The target is the PH domain of human pleckstrin homology domain-containing family J member 1: PAEMAAELGMRGPKKGSVLKRRLVKLVVNFLFYFRTDEAEPVGALLLERCRVVREEPGTFSISFIEDPERKYHFECSSEEQCQEWMEALRRASY

Our starting antibody Fv, numbered sequentially along each chain: VH: EVQLVQSGAEVKKPGASVKVSCKASGYNFTKYGIHWVRQAPGQGLEWIGGILPLVGTPFYRRKFQGRVTMTADTSTSTVYMELSSLRSEDTAVYYCARPPPGFPSGLEYWGQGTLVTVSS VL: DVQVTQSPSSLSASVGDRVTITCRSSQSLYEDAIISSLSWYLHKPGKAPQLLIYEDSNRASGVPDRFSGSGSGTDFTLTISSLQPEDFATYYCQQHVDSTSTFGQGTKVEIK

Predicted starting complex, target first:
């Protein structure tokens, strides 16, 4: 379902990546991310065969079973938001 | 088996538009993006853009912004690419291609190509 | 858009030679990207391109192990460890950065 959207900190798996603010939208099992104030998505992740893991308070990661080094990190504004997103992402990946 | 079957060759005059179709089969159409790549005679490959059929959201190379429109019809598992204001340099073979599962890079499956000729 | 430059533009080599093709991306810019990856393709006239390497170094299904990809950041290399007669083709790299992509200009490999 296209039911969740929030501005989160997000970074990719490559060495030297840094958190960037992104509008993140969960649509069915795709996680779209946008530069803030832009209607066109910058990219998307397919939530299939992935793990959603708490990293630090207020942060979680998504990694993929067949490529564990492909890990994306997200920073939420609160523990509550983090938990809500983790639950939704796990459901979408099922 | 995964297949991408494109519409037939087109001959167009400068200033016209062309719409090429790419019908997908053998996989879950909404799980994968479809990209468009062209090759003009004697030239290399050129990425035009792509679309995610589930949402209908396209991504275009800046050079083509304003002239290209990509759409998807999930009921027929078909993606369309329309290029307007055609010029002679748009003469090329146009390919649709699909990456591996999700939205990773790498165009694993390709259509057979569609020759578009723009001439007076 | 990211710019990608391949070298050499063409080369001649004998069967059995080790061949190296390089691809340089303007994208030390990866600091702003969430997803970045580089792919390599083989293209012969009259046929659709064939994916060889994806995500920098992963060999696509069915691709002989004489083909390998390496590199990171802005500099990437395709290596053919022992050139075979069927490897005569034009090779392209493709740099993917989030929702955009660019092909290199190609490298024609001629077998003597």
């Amino acid at each position: 379902p296209a039911e969740m959207a929030a501005e989160l900190g997000m970074r990719g798996p490559k060495k030297g990546s840094v958190l960037k603010r992104r509008l993140v939208k969960l649509v069915v099992n795709f996680l779209f991310y946008f530069r803030t104030d832009e209607a066109e998505p910058v990219g998307a992740l397919l939530l299939e065969r992935c793990r959603v893991v708490r990293e630090e308070p207020g942060t979680f990661s998504i990694s993929f079973i067949e490529d564990p080094e492909r890990k994306y990190h997200f920073e939420c504004s609160s523990e509550e938001q983090c938990q809500e997103w983790m639950e939704a992402l796990r459901r979408a990946s099922y | 088996e995964v297949q991408l079957v494109q519409s037939g060759a087109e001959v167009k005059k400068p200033g016209a538009s062309v719409k090429v179709s790419c019908k997908a089969s053998g996989y879950n159409f909404t799980k994968y993006g479809i990209h468009w790549v062209r090759q003009a005679p004697g030239q290399g490959l050129e990425w035009i853009g792509g679309i995610l059929p589930l949402v209908g959201t396209p991504f275009y190379r800046r050079k083509f912004q304003g002239r290209v429109t990509m759409t998807a019809d999930t009921s027929t598992s078909t993606v369309y690419m329309e290029l307007s204001s055609l010029r002679s340099e748009d003469t090329a073979v146009y390919y649709c291609a699909r990456p591996p599962p999700g939205f990773p890079s790498g165009l694993e499956y390709w259509g057979q190509g569609t020759l578009v000729t723009v001439s007076s | 858009d990211v710019q990608v430059t391949q070298s050499p533009s063409s080369l001649s080599a004998s069967v059995g030679d080790r061949v190296t093709i390089t691809c340089r991306s303007s994208q030390s810019l990866y600091e702003d990207a969430i997803i970045s990856s580089l792919s390599w393709y083989l293209h012969k006239p009259g046929k659709a391109p064939q994916l060889l390497i994806y995500e920098d170094s992963n060999r696509a299904s069915g691709v002989p192990d004489r083909f390998s990809g390496s590199g990171s950041g802005t500099d990437f290399t395709l290596t053919i460890s022992s050139l075979q007669p069927e490897d005569f083709a034009t090779y392209y790299c493709q740099q993917h950065v989030d929702s955009t992509s660019t092909f290199g200009q190609g490298t024609k490999v001629e077998i003597k």

Every structure and outcome here is a model's prediction, not an experimental finding.

## Mutant 1: H:Leu52

We begin with isoleucine in place of H:Leu52, in CDR-H2, and predicted binding is essentially unchanged. (H: and L: mark the antibody's heavy and light chains; target residues have no prefix.) Leucine rests against Phe32, and isoleucine also reaches Phe30, but elsewhere H:Lys31 loses its salt bridge to Glu48. The starting design remains our reference, the best so far.

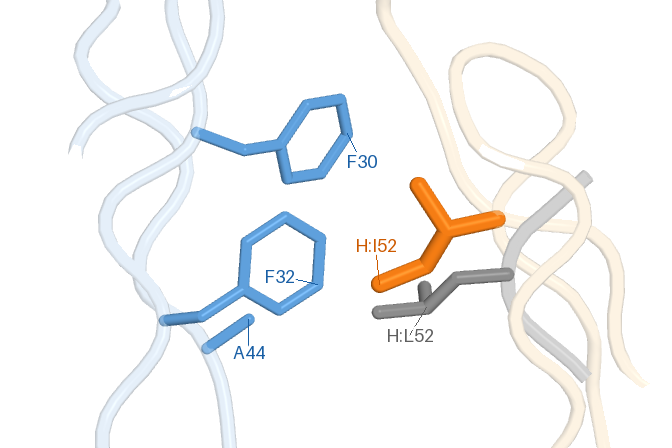
Isoleucine (orange) in place of H:Leu52 (gray), with target residues Phe30, Phe32 and Ala44 in blue. Each close-up shows one of several predicted models, with close polar atoms joined by dashes; the text follows the consensus of the predictions, so the two can differ.

## Mutant 2: CDR-H1, H3 and L1

Next come tryptophan in place of both H:Thr30 and L:Ile34, leucine in place of H:Lys31, and isoleucine in place of H:Pro101. The predicted effect is neutral. H:Leu31 trades the Glu48 salt bridge for contact with Phe30, H:Ile101 finds Leu46, and L:Trp34 extends to Gly12, Ser17 and Arg22. But the pose shifts and some CDR-H2 contacts disappear, perhaps offsetting those gains.

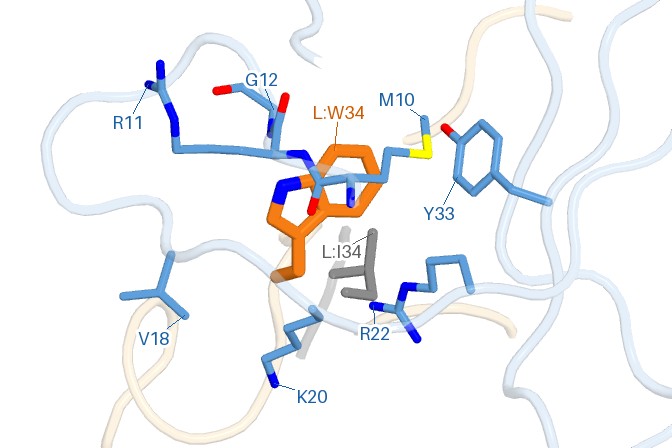
Tryptophan in place of L:Ile34 near Met10, Arg22 and Tyr33, with the old binder laid onto the new pose.

## Mutant 3: CDR-H2, L1 and L3

Take tyrosine in place of H:Phe59, threonine in place of L:Asp32, phenylalanine in place of L:Ile35, and asparagine in place of L:Asp98. Predicted binding is reduced. In the reference, L:Asp32 pairs with Lys20 and L:Asp98 hydrogen-bonds to Tyr33. Removing those carboxylates may hurt, but this mutant cannot be placed reliably on the target, so its contacts are unknown.

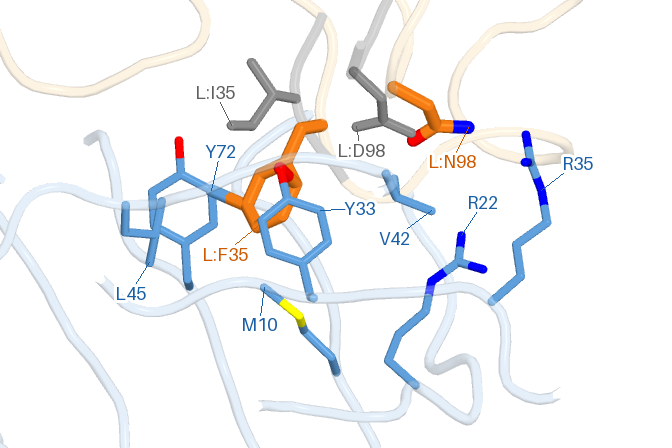
Phenylalanine in place of L:Ile35 and asparagine in place of L:Asp98, with Tyr33, Val42 and Tyr72.

## Mutant 4: L:Asp98

With histidine in place of L:Asp98 alone, the predicted effect is negative. This CDR-L3 aspartate bonds to Tyr33 and lies against Val42; with histidine, no dependable binding geometry emerges. The site plausibly prefers a compact, charged hydrogen-bond acceptor.

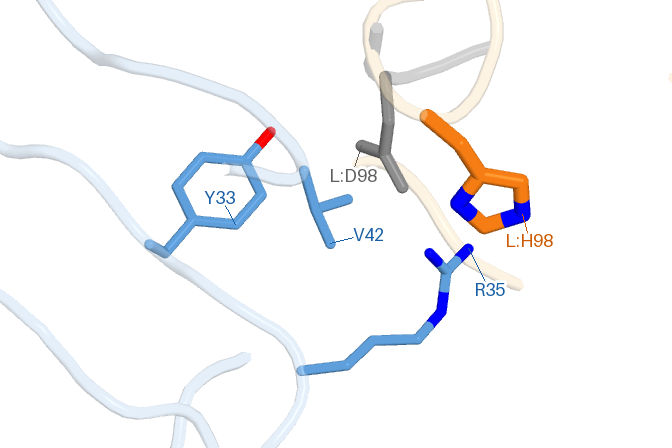
Histidine in place of L:Asp98, laid onto the earlier pose beside Tyr33, Arg35 and Val42.

## Mutant 5: CDR-H1, L1 and L3

Now we have alanine in place of H:Lys31, valine in place of L:Ile34, arginine in place of L:Ser36, and asparagine in place of L:Asp98. The result is reduced predicted binding. The original residues touch Glu48, Met10, Lys14 and Tyr33, respectively; the new arrangement is too uncertain to read. Replacing L:Asp98 is the common thread with mutants 3 and 4, though the other mutations may contribute.

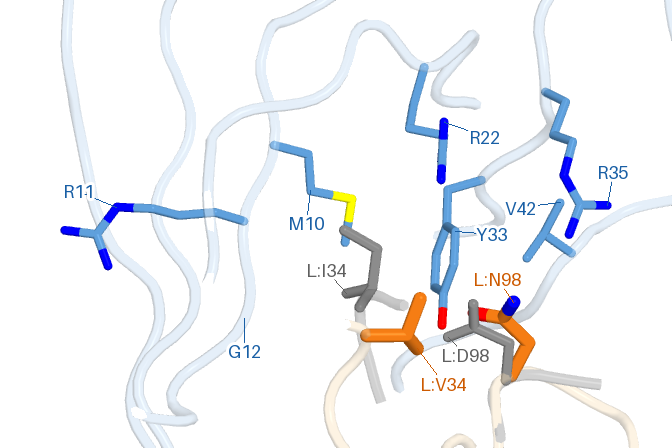
Valine in place of L:Ile34 and asparagine in place of L:Asp98, laid onto the earlier pose near Met10, Tyr33 and Val42.

## Mutant 6: L:Ile35

What about aspartate in place of L:Ile35, in CDR-L1? Predicted binding is greatly improved. Isoleucine nestles against Tyr33, Leu45 and Tyr72. Aspartate keeps only Tyr72 of these, but forms a hydrogen bond with it. A spot that looks hydrophobic apparently rewards a polar partner for the tyrosine hydroxyl. This becomes the reference.

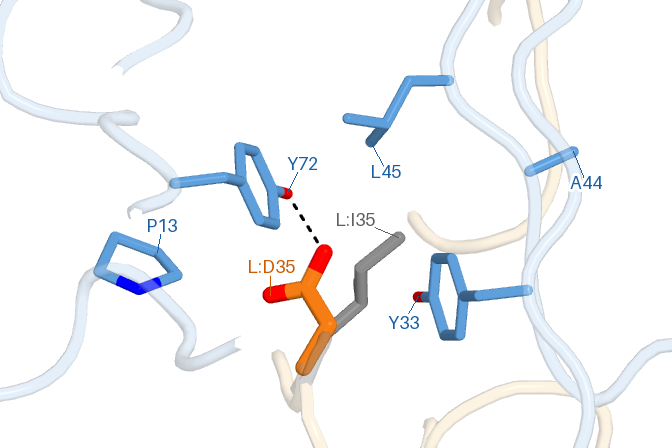
Aspartate in place of L:Ile35, with Pro13, Tyr33, Leu45 and Tyr72.

## Mutant 7: L:Leu38

Phenylalanine in place of L:Leu38, also in CDR-L1, has a positive predicted effect. Neither residue touches the target consistently, so direct contacts don't explain it. Elsewhere, H:Phe103 now meets Asp67 and H:Pro104 meets Arg70, suggesting an indirect adjustment of CDR-H3. We carry this mutation forward.

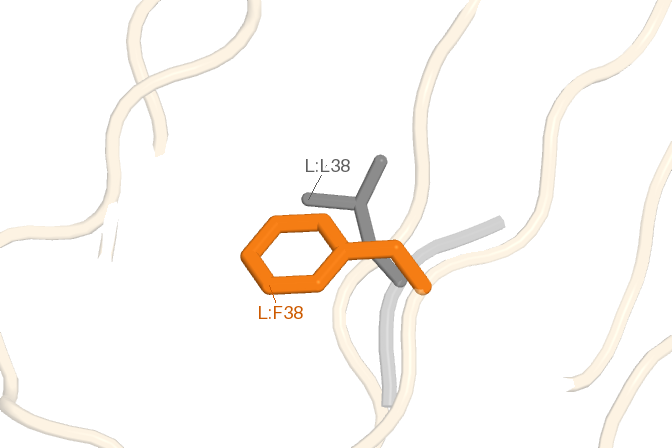
Phenylalanine in place of L:Leu38, with no target residue near enough to draw.

## Mutant 8: CDR-H2, H3 and L3

This mutant has isoleucine in place of H:Leu52, tyrosine in place of both H:Phe103 and L:Thr100, and leucine in place of H:Pro104. Predicted binding is improved, and all four enter the reference.

Where proline touches Arg70, H:Leu104 settles onto a hydrophobic patch of Phe30, Ala44, Leu45 and Leu46. H:Tyr103 turns the Asp67 contact into a hydrogen bond and leans on Arg70. L:Tyr100, unlike threonine, reaches the target, bonding to the Pro41 backbone and covering Val42. H:Ile52 keeps the same partners. The new contacts probably help, but we cannot divide the credit.

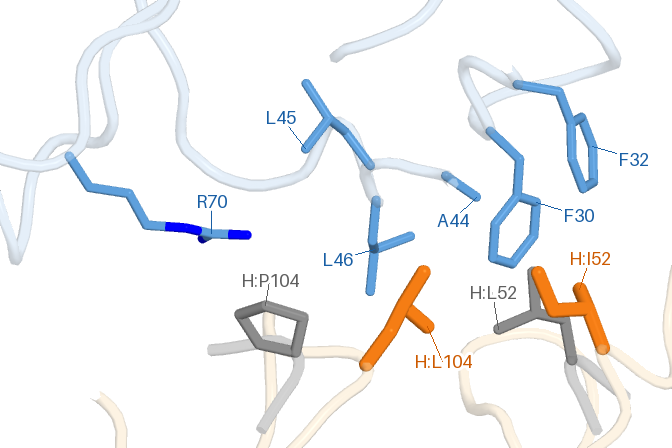
Isoleucine in place of H:Leu52 and leucine in place of H:Pro104, with Phe30, Phe32, Ala44, Leu45 and Leu46.

## Mutant 9: CDR-H2, H3 and L1

Consider valine in place of H:Leu54, phenylalanine in place of both H:Leu104 and L:Ile34, and aspartate in place of L:Leu29. The predicted effect is strongly negative. L:Phe34 gains contacts, but H:Phe104 leaves the hydrophobic patch, perhaps because its rigid ring fits poorly. H:Tyr103 also lets go of Asp67 and Arg70, and L:Asp35 loses a salt bridge to Lys14 that it makes in the reference.

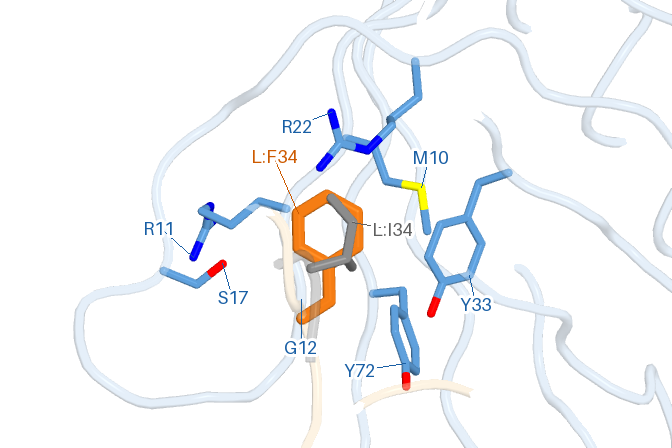
Phenylalanine in place of L:Ile34, with Met10, Arg11, Arg22, Tyr33 and Tyr72.

## Mutant 10: CDR-H2, H3 and L3

Here we have methionine in place of H:Phe59, arginine in place of both H:Gly102 and L:Tyr100, and threonine in place of H:Leu104. Predicted binding is sharply reduced. Methionine keeps Pro41 but loses Phe32 and Gly43, while the small, polar threonine only grazes Ala44. H:Arg102 pairs with Glu66 but crowds the positive Arg49, and L:Arg100 swaps Pro41 and Val42 for Glu40. The new salt bridges seem unable to repay the lost packing.

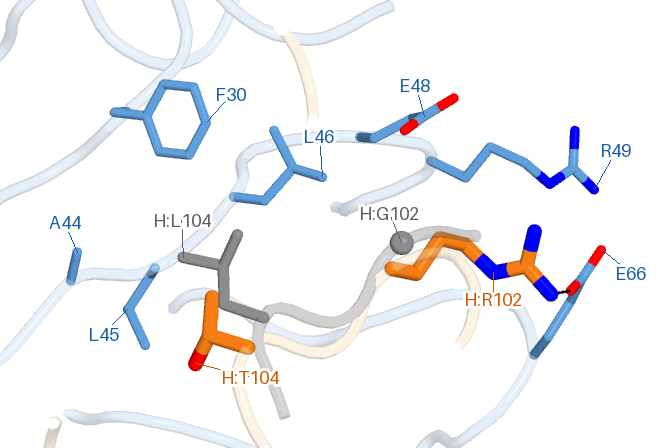
Arginine in place of H:Gly102 and threonine in place of H:Leu104, with Phe30, Ala44, Arg49 and Glu66.

## Mutant 11: H:Lys31

Arginine in place of H:Lys31, in CDR-H1, leaves predicted binding about the same. In the current reference, lysine only brushes Leu46 and Glu48. Arginine forms a salt bridge with Glu48, but water may compete for this pairing and limit its value.

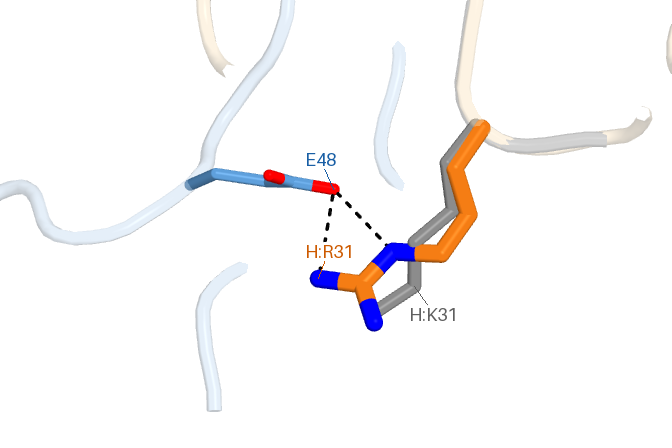
Arginine in place of H:Lys31, beside Glu48.

## Mutant 12: H:Leu54

For valine in place of H:Leu54 alone, the predicted effect is neutral. The shorter CDR-H2 side chain keeps Phe30 and gives up Val28, which appears dispensable. This mutation by itself is therefore unlikely to explain mutant 9.

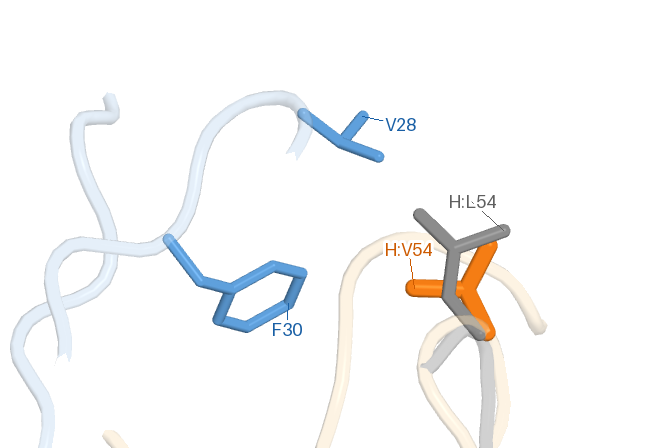
Valine in place of H:Leu54, with Val28 and Phe30.

## Mutant 13: H:Thr30

With serine in place of H:Thr30, predicted binding is effectively unchanged. Either CDR-H1 residue merely skims Phe30, so threonine's extra methyl group probably has little to do.

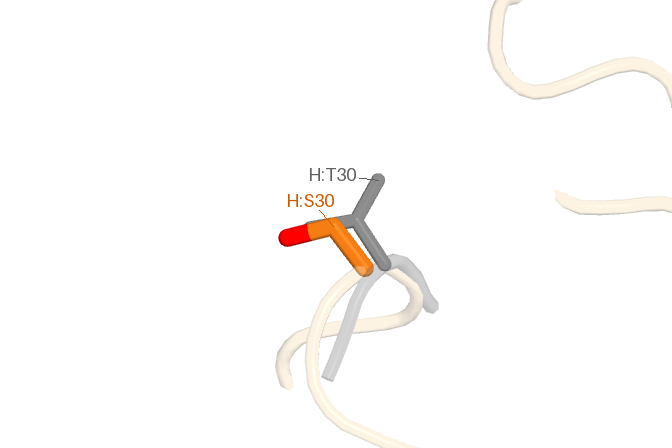
Serine in place of H:Thr30, with no target residue close enough to show.

## Mutant 14: L:Tyr30

Serine in place of L:Tyr30 has no clear predicted effect. This CDR-L1 position loses its contact with Gly16, while L:Asp98 picks up Val42 and L:Tyr100 bonds to Glu40. Either the ring contributes little or those gains compensate.

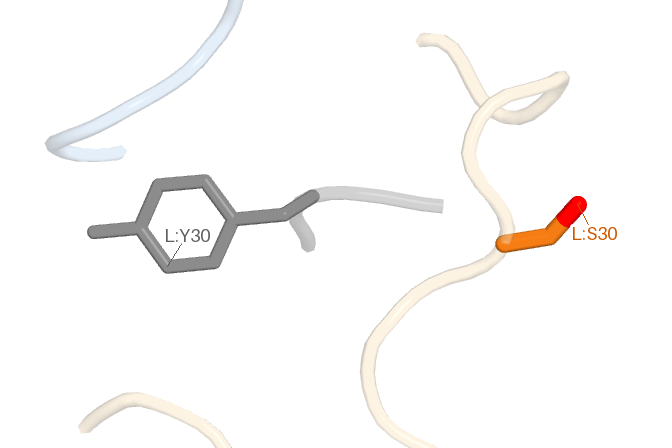
Serine in place of L:Tyr30, with the old binder laid onto the new pose and no target residue in range.

## Mutant 15: CDR-H2, H3, L1 and L2

Now take leucine in place of H:Phe59, L:Ser37 and L:Asp56, plus aspartate in place of H:Gly102. Predicted binding is greatly reduced. H:Leu59 scarcely reaches Pro41, and L:Leu56 forfeits the salt bridge to Lys14. H:Asp102 keeps its backbone bond to Arg70 and pairs with Arg49, but sits near the negative Glu48 and Glu66. Lost packing, lost charge pairing and repulsion could all contribute.

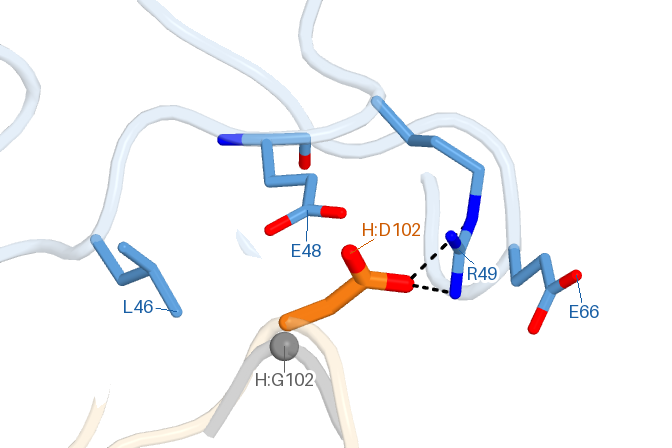
Aspartate in place of H:Gly102, with Leu46, Glu48, Arg49 and Glu66.

## What this target wants

The best design is mutant 8, which inherits the mutations of mutants 6 and 7. Its predicted binding is greatly improved over the start, and its interface is modelled with confidence.

Its sequence: VH: EVQLVQSGAEVKKPGASVKVSCKASGYNFTKYGIHWVRQAPGQGLEWIGGIIPLVGTPFYRRKFQGRVTMTADTSTSTVYMELSSLRSEDTAVYYCARPPPGYLSGLEYWGQGTLVTVSS VL: DVQVTQSPSSLSASVGDRVTITCRSSQSLYEDAIDSSFSWYLHKPGKAPQLLIYEDSNRASGVPDRFSGSGSGTDFTLTISSLQPEDFATYYCQQHVDSYSTFGQGTKVEIK

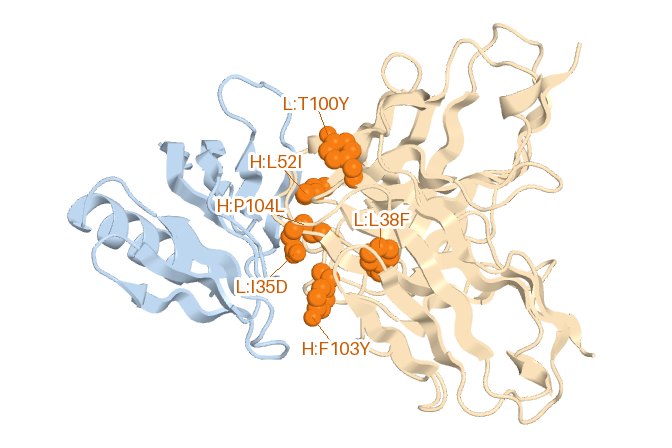
The final complex, with the target pale blue, the binder pale orange, and side chains that differ from the start as orange spheres.

On the light chain, the predictions favor well-placed aspartates. The clearest cases are L:Asp35, facing Tyr72 and Lys14, and L:Asp98, bonding to Tyr33. L:Asp32, now paired with Arg22 and Arg35, and L:Asp56, paired with Lys14, fit the pattern, though neither is tested alone. L:Ile34 supplies hydrophobic contact with Met10, Tyr33 and Tyr72, while L:Phe38 appears to help indirectly.

On the heavy chain, they favor hydrophobic side chains of suitable shape: aliphatic CDR-H2 residues over Phe30 and Phe32, an aromatic H:Phe59 by Pro41, and H:Leu104 on the patch around Leu45. Tyrosines at H:103 and L:100 combine packing with hydrogen bonds. Most of this evidence comes from combined mutations.

The predictions argue against replacing L:Asp98 and, more tentatively, against disturbing H:Phe59 or H:Leu104, or putting a charge in place of H:Gly102, where either sign meets a like charge. Conservative changes at H:Thr30, H:Lys31, H:Leu52 and H:Leu54 make little predicted difference.